# Nanobody mutations against a Paenibacillus antibiotic biosynthesis monooxygenase

The target is an antibiotic biosynthesis monooxygenase from Paenibacillus.

Target sequence: MYIEMLTIVVQEGFAEQVAARFTAPAEVEKAEGFLDLSVMAKRPSKGEQEVIVMIRWSSEAHWKAWEVSEPHLEGHRRERERGKPPFVVSSKSAVYAVHATKGPAGAE

Starting nanobody, numbered sequentially along the chain: EVQLVESGGGQVETGGSLRLSCQASGSIKNILNMAWFRQRPGKEREFVATIFLAKPTTTYGSSVKGRFTISRDNAKSTVYLQMNSLKPEDTAVYYCYASLKIDDSWGQGTQVTVSS

The predicted pose of the binder on its target:
């Protein structure tokens, strides 16, 4: 399993808008190996709020295939033309290989 | 769709006050919050203030907190920005902004000039 994490800091009040934009129907959910997408918001602090978009992929190969795909590249071209949304303070991305997973205690 | 019309810009001396207005029209029930942004000469747009329409909550940019107050008309989709103790650094084009779930809308902007 391979995880892509987008860390997006927004002006307080815009976390729902980030969630709506990333959960709107899109090409990424059609990609082979896409497992799910979760949007998480940290409690606001000092007028800002951290939002995490976590995308789970079956494998690094599936994530790589998406990264070079035409739907993904087209999405990036449109984003560059439109520019950063005005409520975004900063953003960064990182990818992680999952080395270990633990299930709930007492599960049979 | 939402349209935004700003008014109230102009020239004022340092220490003076101005009140900006922004009236929203169209599908205004879809608006989550309204905000003011500004673009100072040679700079990118920066956040000034926002007001949440479902709650009476406001948030301000650090450079304007304590000097600017955002408010709204209860019965109308009009938002105001009261700007007090103005400084030359507040000279900018001020833009009204409306946030919807998926989309947003911008006004055309109104010039505020603060003379020394």

Binding was never measured, and every structure and outcome here comes from a structure prediction model.

## L100N

The first mutant replaces Leu100 in the nanobody's CDR3 with polar asparagine. The starting design, which serves as the reference, has no reliable placement on the target, so the leucine has no identifiable partner. The modelled interaction gets weaker. The mutant's placement is also uncertain, leaving no contacts to explain the loss.

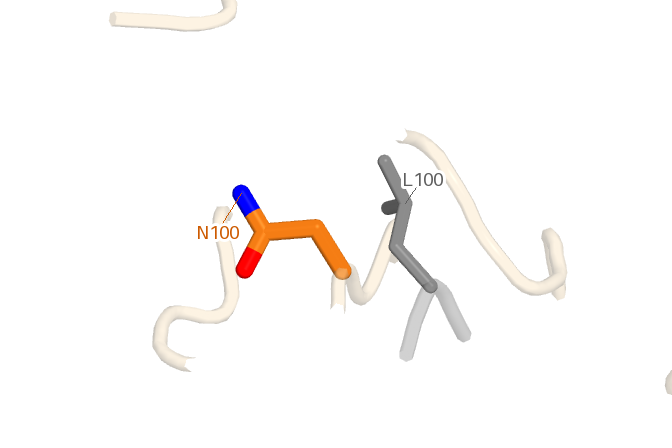
L100N, with the old side chain in gray and the new one in orange; target residues, otherwise blue, are too distant to be drawn. In every panel, a dashed line is a polar contact in that particular model; the text follows the consensus of the predictions, so the two can differ.

## D104Y

Asp104, also in CDR3 and without known contacts, trades its negative charge for an aromatic ring. The modelled interface deteriorates. The nanobody still cannot be placed with confidence, and aspartate stays.

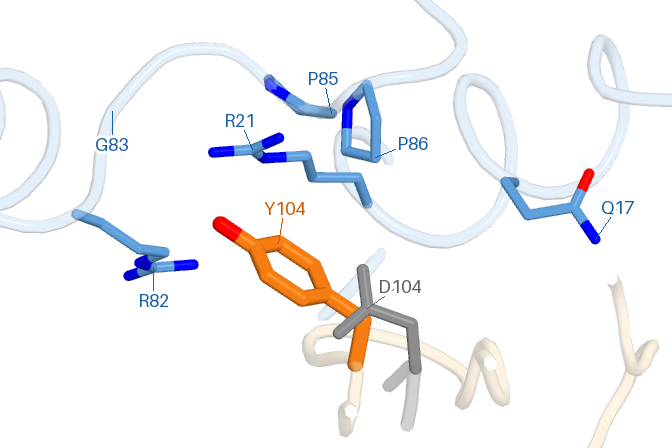
D104Y with target residues including Gln17, Arg21, Arg82 and Pro86.

## S99V

Valine replaces Ser99, another CDR3 residue with no assignable partner, exchanging a hydroxyl for a branched hydrophobic side chain. The modelled interaction is essentially unchanged. No dependable pose emerges, and the reference keeps serine.

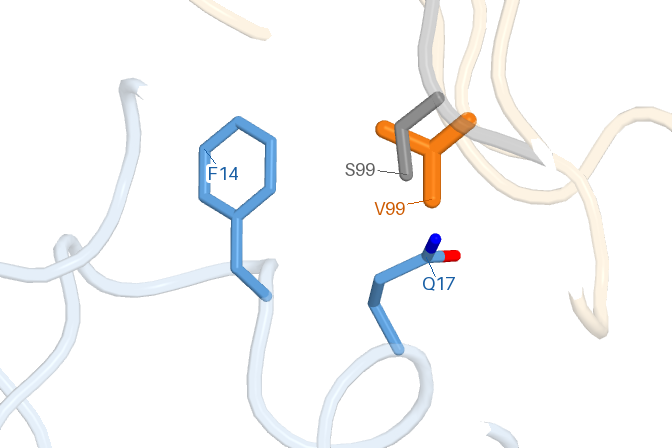
S99V with target Phe14 and Gln17.

## Y97F

This mutation removes the hydroxyl from Tyr97 at the base of CDR3, whose contacts are undefined. The result is a weaker modelled interaction. The hydroxyl may be useful, but the uncertain placement cannot show how, and the mutation is dropped.

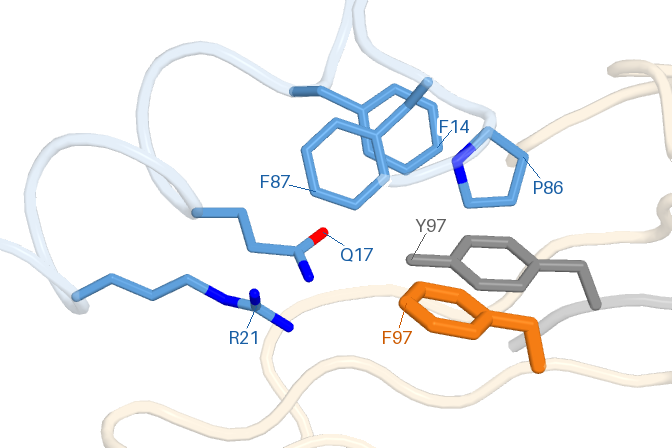
Y97F with target Phe14, Gln17, Arg21, Pro86 and Phe87.

## D104N

Asp104, still without an identified partner, becomes asparagine, which is similar in shape but neutral. With this substitution the modelled interface deteriorates, and docking remains unresolved. Both replacements tried here remove the charge, so the carboxylate may matter. It is retained.

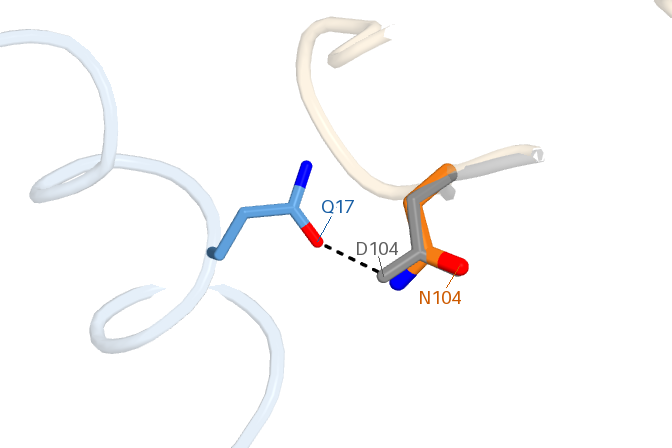
D104N with target Gln17, the earlier nanobody superposed on the mutant's pose.

## S99L/L100I

Two adjacent CDR3 residues without established contacts change together: Ser99 grows into leucine, and Leu100 becomes its isomer isoleucine. The modelled interaction weakens. With no trustworthy pose and neither mutation tested alone, the cause cannot be assigned, and both are discarded.

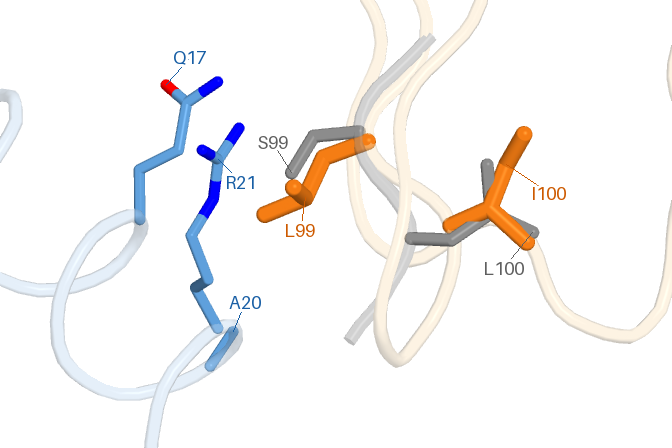
S99L/L100I with target Gln17, Ala20 and Arg21, the earlier nanobody superposed on the mutant's pose.

## L100F

Phenylalanine puts a larger hydrophobic side chain in place of Leu100, whose partners remain unknown. The modelled interface holds about level, and the placement stays ambiguous. Since asparagine fares worse, this position may prefer hydrophobic residues. The starting design remains the reference.

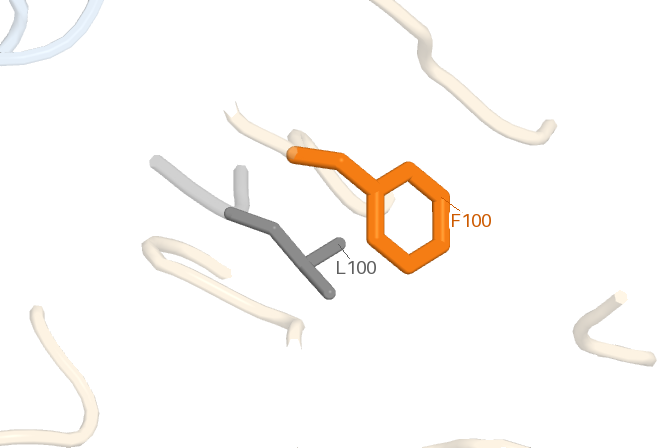
L100F, with no target residue near enough to be drawn.

## F52L

In CDR2, Phe52 has no definable contacts and is replaced by the smaller leucine. The modelled interface improves. The nanobody now has a discernible pose, with Leu52 resting against Gly13 in a target loop. Glycine leaves the backbone exposed to close approach, and leucine may fit there more easily than a rigid ring. This mutant becomes the reference.

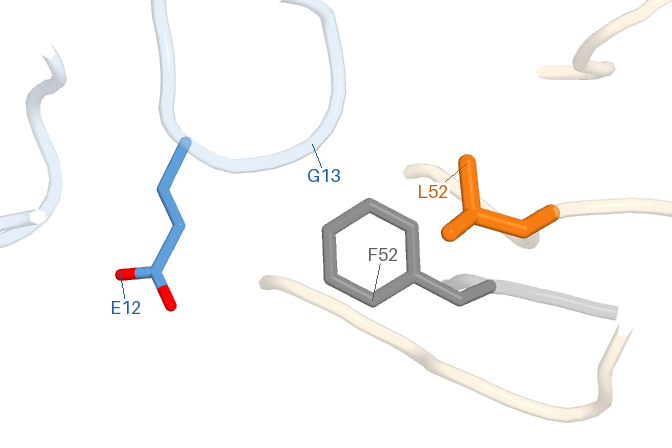
F52L with target Glu12 and Gly13.

## K101V

Lys101 in CDR3, which lies against Ala20 on a target helix, becomes valine. The modelled interaction gets much stronger. Val101 keeps the Ala20 contact, and its backbone gains a hydrogen bond to target Gln17. Elsewhere in the nanobody, Leu52 picks up target Glu16, while Ile102 leaves target Ala24.

A compact hydrophobic side chain probably suits alanine's methyl group better than a long, charged one, especially with target Arg21 nearby. Valine's branching may also hold the backbone in position for the hydrogen bond. K101V joins F52L in the reference.

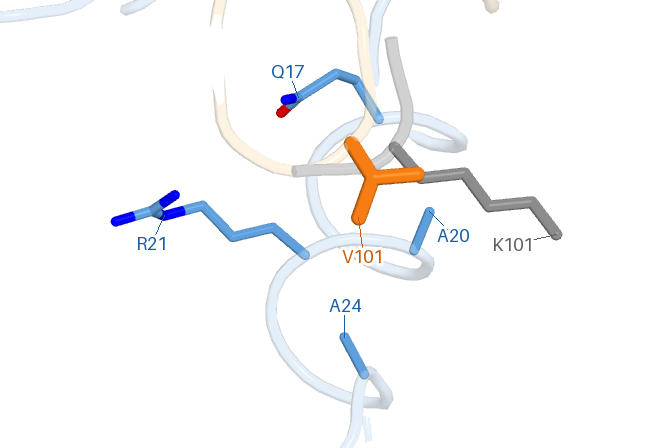
K101V with target Gln17, Ala20, Arg21 and Ala24.

## I102D

Aspartate replaces Ile102, a CDR3 residue that leans on target Arg21 and hydrogen-bonds to it through its backbone. The modelled interface deteriorates sharply. Both Arg21 interactions disappear, and the backbone of Asp102 bonds to target Arg82 instead. A new salt bridge between nanobody Lys55 and target Glu16 does not compensate.

An acid might seem a natural partner for these arginines, but Asp102 forms no salt bridge. The site likely rewards hydrophobic contact along an arginine side chain, so isoleucine stays.

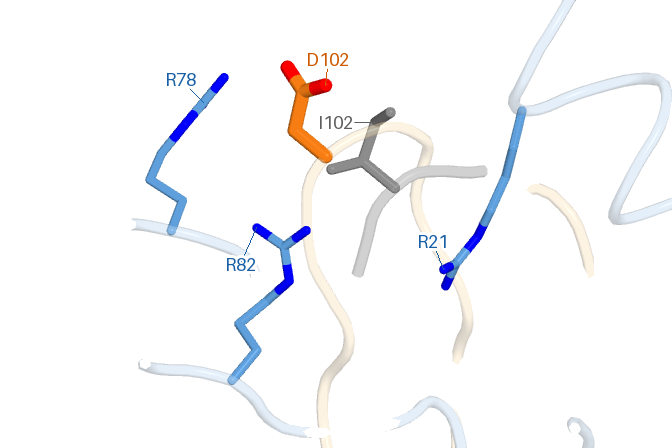
I102D with target Arg21, Arg78 and Arg82.

## T59H

Thr59 in CDR2 sits against target Glu12 and is changed to histidine. There is little change in the modelled interaction. His59 reaches both Glu12 and Gly13 of the target, while nanobody Leu52 moves from target Glu16 to Gly13. Contact seems to be redistributed without net benefit, and threonine is kept.

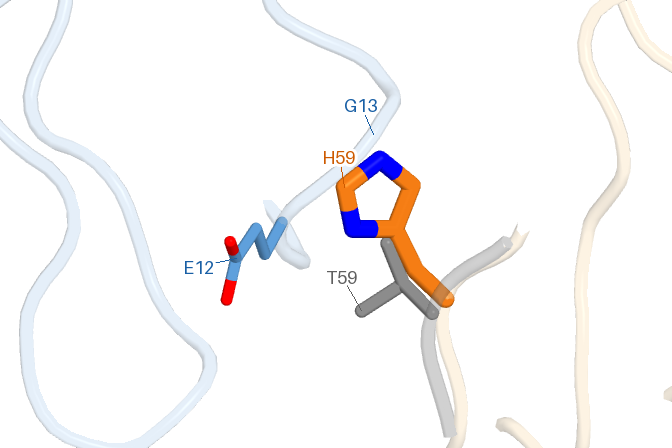
T59H with target Glu12 and Gly13.

## S99D/D103G

In CDR3, Ser99 becomes aspartate and Asp103 becomes glycine. The serine only grazes target Gln17 and Phe87, and the original aspartate just brushes target Arg82. The modelled interaction becomes far weaker, and the nanobody loses its defined placement. A charge at 99 could be costly beside an aromatic ring, or glycine could loosen the loop, but the pair does not separate these possibilities. Neither is kept.

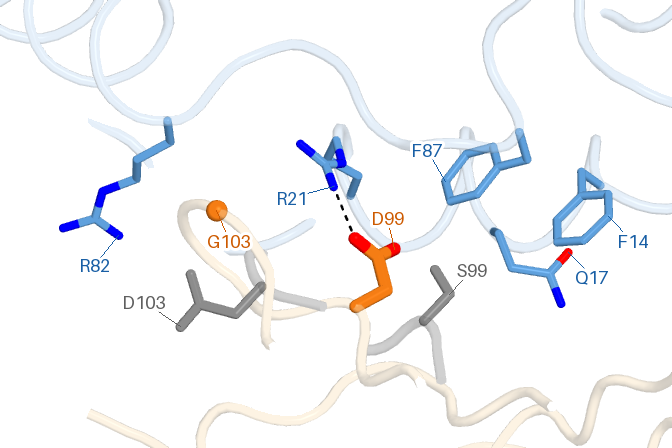
S99D/D103G with target Phe14, Gln17, Arg21, Arg82 and Phe87.

## T59Y

Tyrosine takes the place of Thr59, the CDR2 residue touching target Glu12. The modelled interface is about as good as before. Like histidine, Tyr59 covers target Glu12 and Gly13, and nanobody Leu52 again exchanges target Glu16 for Gly13. The position appears to have room for a ring without profiting from one, so the reference stands.

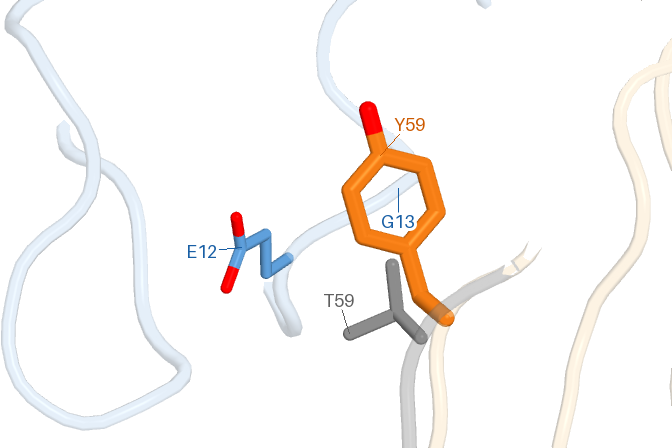
T59Y with target Glu12 and Gly13.

## Y97F in the F52L/K101V background

The hydroxyl of Tyr97 is removed again, now in a reference where this CDR3 ring rests on target Pro86 and Phe87. The modelled interaction gets weaker. Phe97 touches the same residues, so the contacts do not account for the loss. The agreement between backgrounds suggests a role for the hydroxyl, perhaps in supporting the nanobody's own loop, and tyrosine is retained.

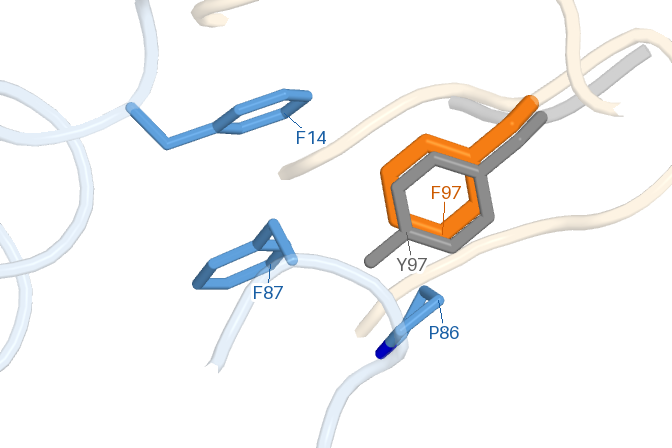
Y97F with target Phe14, Pro86 and Phe87.

## P56G/D103E

Pro56 in CDR2, which makes no consistent contact with the target, becomes glycine. Asp103 in CDR3, in marginal contact with target Arg82, lengthens to glutamate. Together they improve the modelled interface. Neither new residue engages the target persistently, so the benefit may be indirect, for example through greater backbone freedom in CDR2. This mutant alone cannot apportion the credit, and both mutations enter the reference.

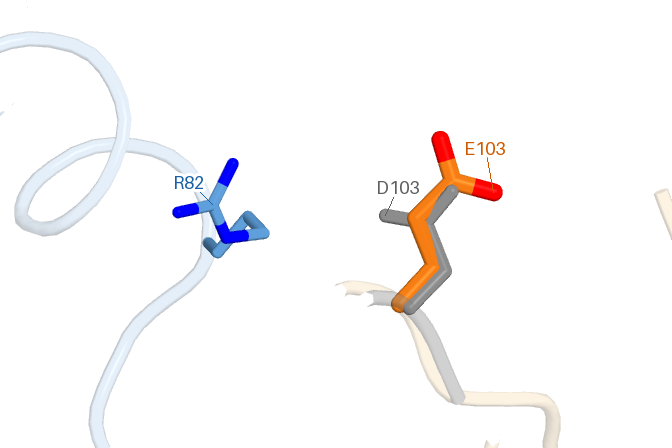
The D103E mutation of this pair, with target Arg82.

## L32I

Leu32 in CDR1 lies against target Gln17 and is exchanged for isoleucine. A stronger modelled interaction results. Ile32 has the same partner, so no new contact explains the gain. Branching closer to the backbone may fit the glutamine more snugly or steady CDR1. The mutation is carried forward.

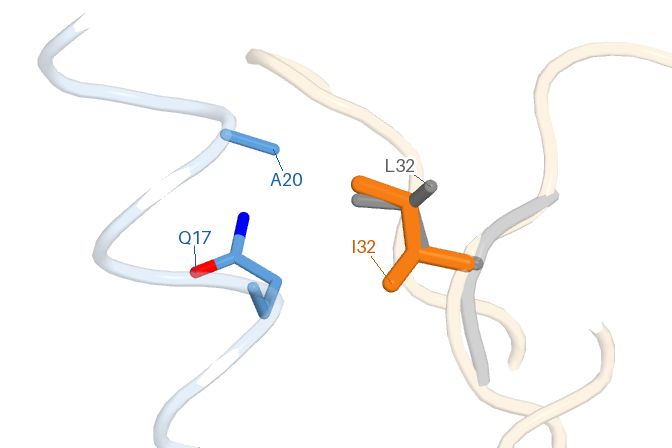
L32I with target Gln17 and Ala20.

## E103D

Glu103 in CDR3, which has no lasting target contact, reverts to aspartate. The modelled interface stays much the same. Asp103 regains its slight touch on target Arg82, to no evident advantage. The two acids appear interchangeable, which points to P56G as the likelier source of the gain from P56G/D103E. The reference keeps glutamate.

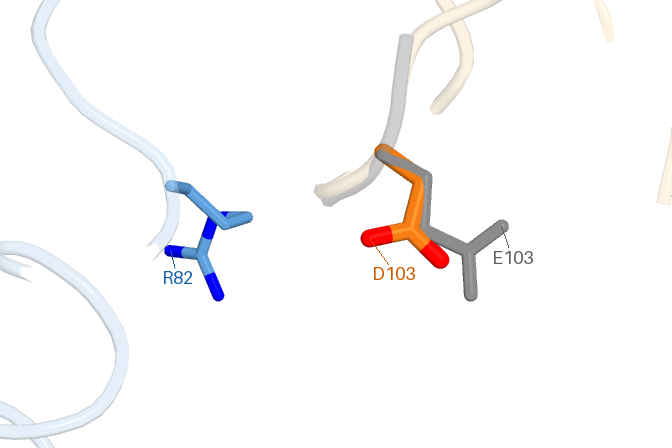
E103D with target Arg82.

## N33F

Phenylalanine replaces Asn33 in CDR1, which hydrogen-bonds to the backbone of target Gly13 and nestles against target Phe14. The modelled interface deteriorates greatly, and the nanobody shifts on the target.

Phe33 contacts target Phe14, Gln17 and Phe87 but cannot make the hydrogen bond. Nanobody Ile32 slides from target Gln17 to Arg21, Leu52 meets target Gln17, and Lys55 forms a salt bridge with target Glu16. In CDR2, Thr50 and Thr59 lose their hold on target Gly13 and Glu12, respectively. The small amide probably anchors the nanobody to this loop, whereas the bulky ring displaces it. Asparagine stays.

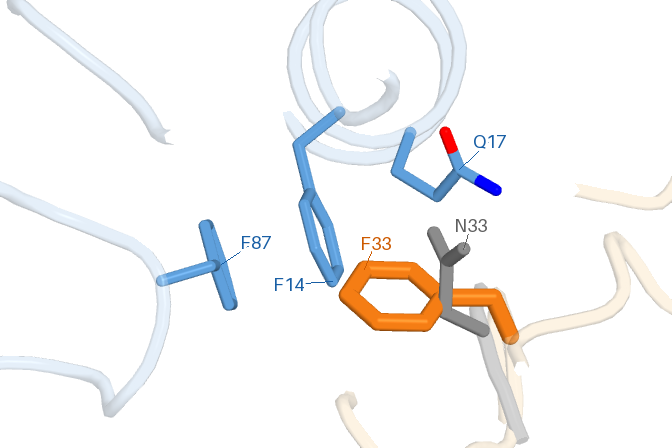
N33F with target Phe14, Gln17 and Phe87, the earlier nanobody superposed on the mutant's pose.

## The L32I/F52L/P56G/K101V/D103E design

The best design carries these five mutations. Its modelled interaction is much stronger than that of the starting nanobody, and its interface is predicted with confidence.

Final sequence: EVQLVESGGGQVETGGSLRLSCQASGSIKNIINMAWFRQRPGKEREFVATILLAKGTTTYGSSVKGRFTISRDNAKSTVYLQMNSLKPEDTAVYYCYASLVIEDSWGQGTQVTVSS

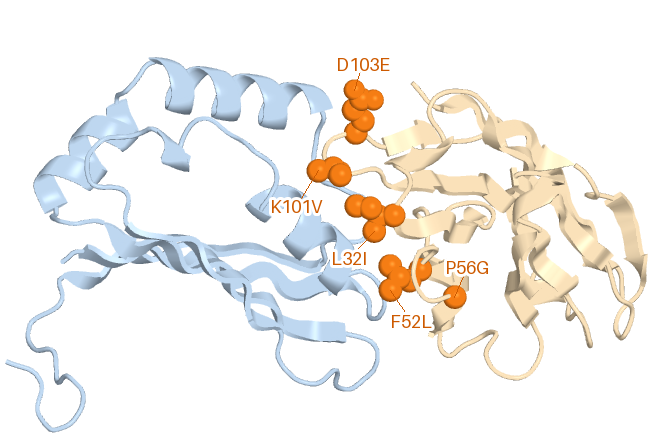
The final complex, with the target in pale blue, the nanobody in pale orange and the mutated side chains as orange spheres.

## What the predictions favor on this target

On the target helix, Gln17 is the hub. It hydrogen-bonds with nanobody Ser99 and the backbones of Leu100 and Val101, while Ile32 lies against it. The predictions favor branched hydrophobic side chains around this polar core: isoleucine at 32, valine at 101 against target Ala20, and isoleucine at 102, which rests on target Arg82 in the final model.

The target stretch from Gln11 to Phe14 is held by nanobody Asn33, Phe47, Thr50 and Thr59, with Leu52 alongside on target Glu16. The models prefer the small hydrogen-bonding asparagine at 33 and leucine over phenylalanine at 52, and they gain nothing from a ring at 59.

Target Pro86 is met by the nanobody's aromatic Phe37, Tyr97 and Trp106, with Tyr97 also covering target Phe87. Tyrosine is preferred at 97, although framework residues 37, 47 and 106 and CDR2 residue 50 were never varied. Away from direct contact, glycine at 56 probably helps, and either acid serves at 103.

The predictions disfavor phenylalanine at 33, lysine at 101, aspartate at 102 and the S99D/D103G pair. More tentatively, because the poses are uncertain, they also disfavor asparagine at 100, the S99L/L100I pair and removal of the charge at 104. A new salt bridge is not by itself a sign of progress: the one between nanobody Lys55 and target Glu16 appears in two mutants whose modelled interaction is far weaker.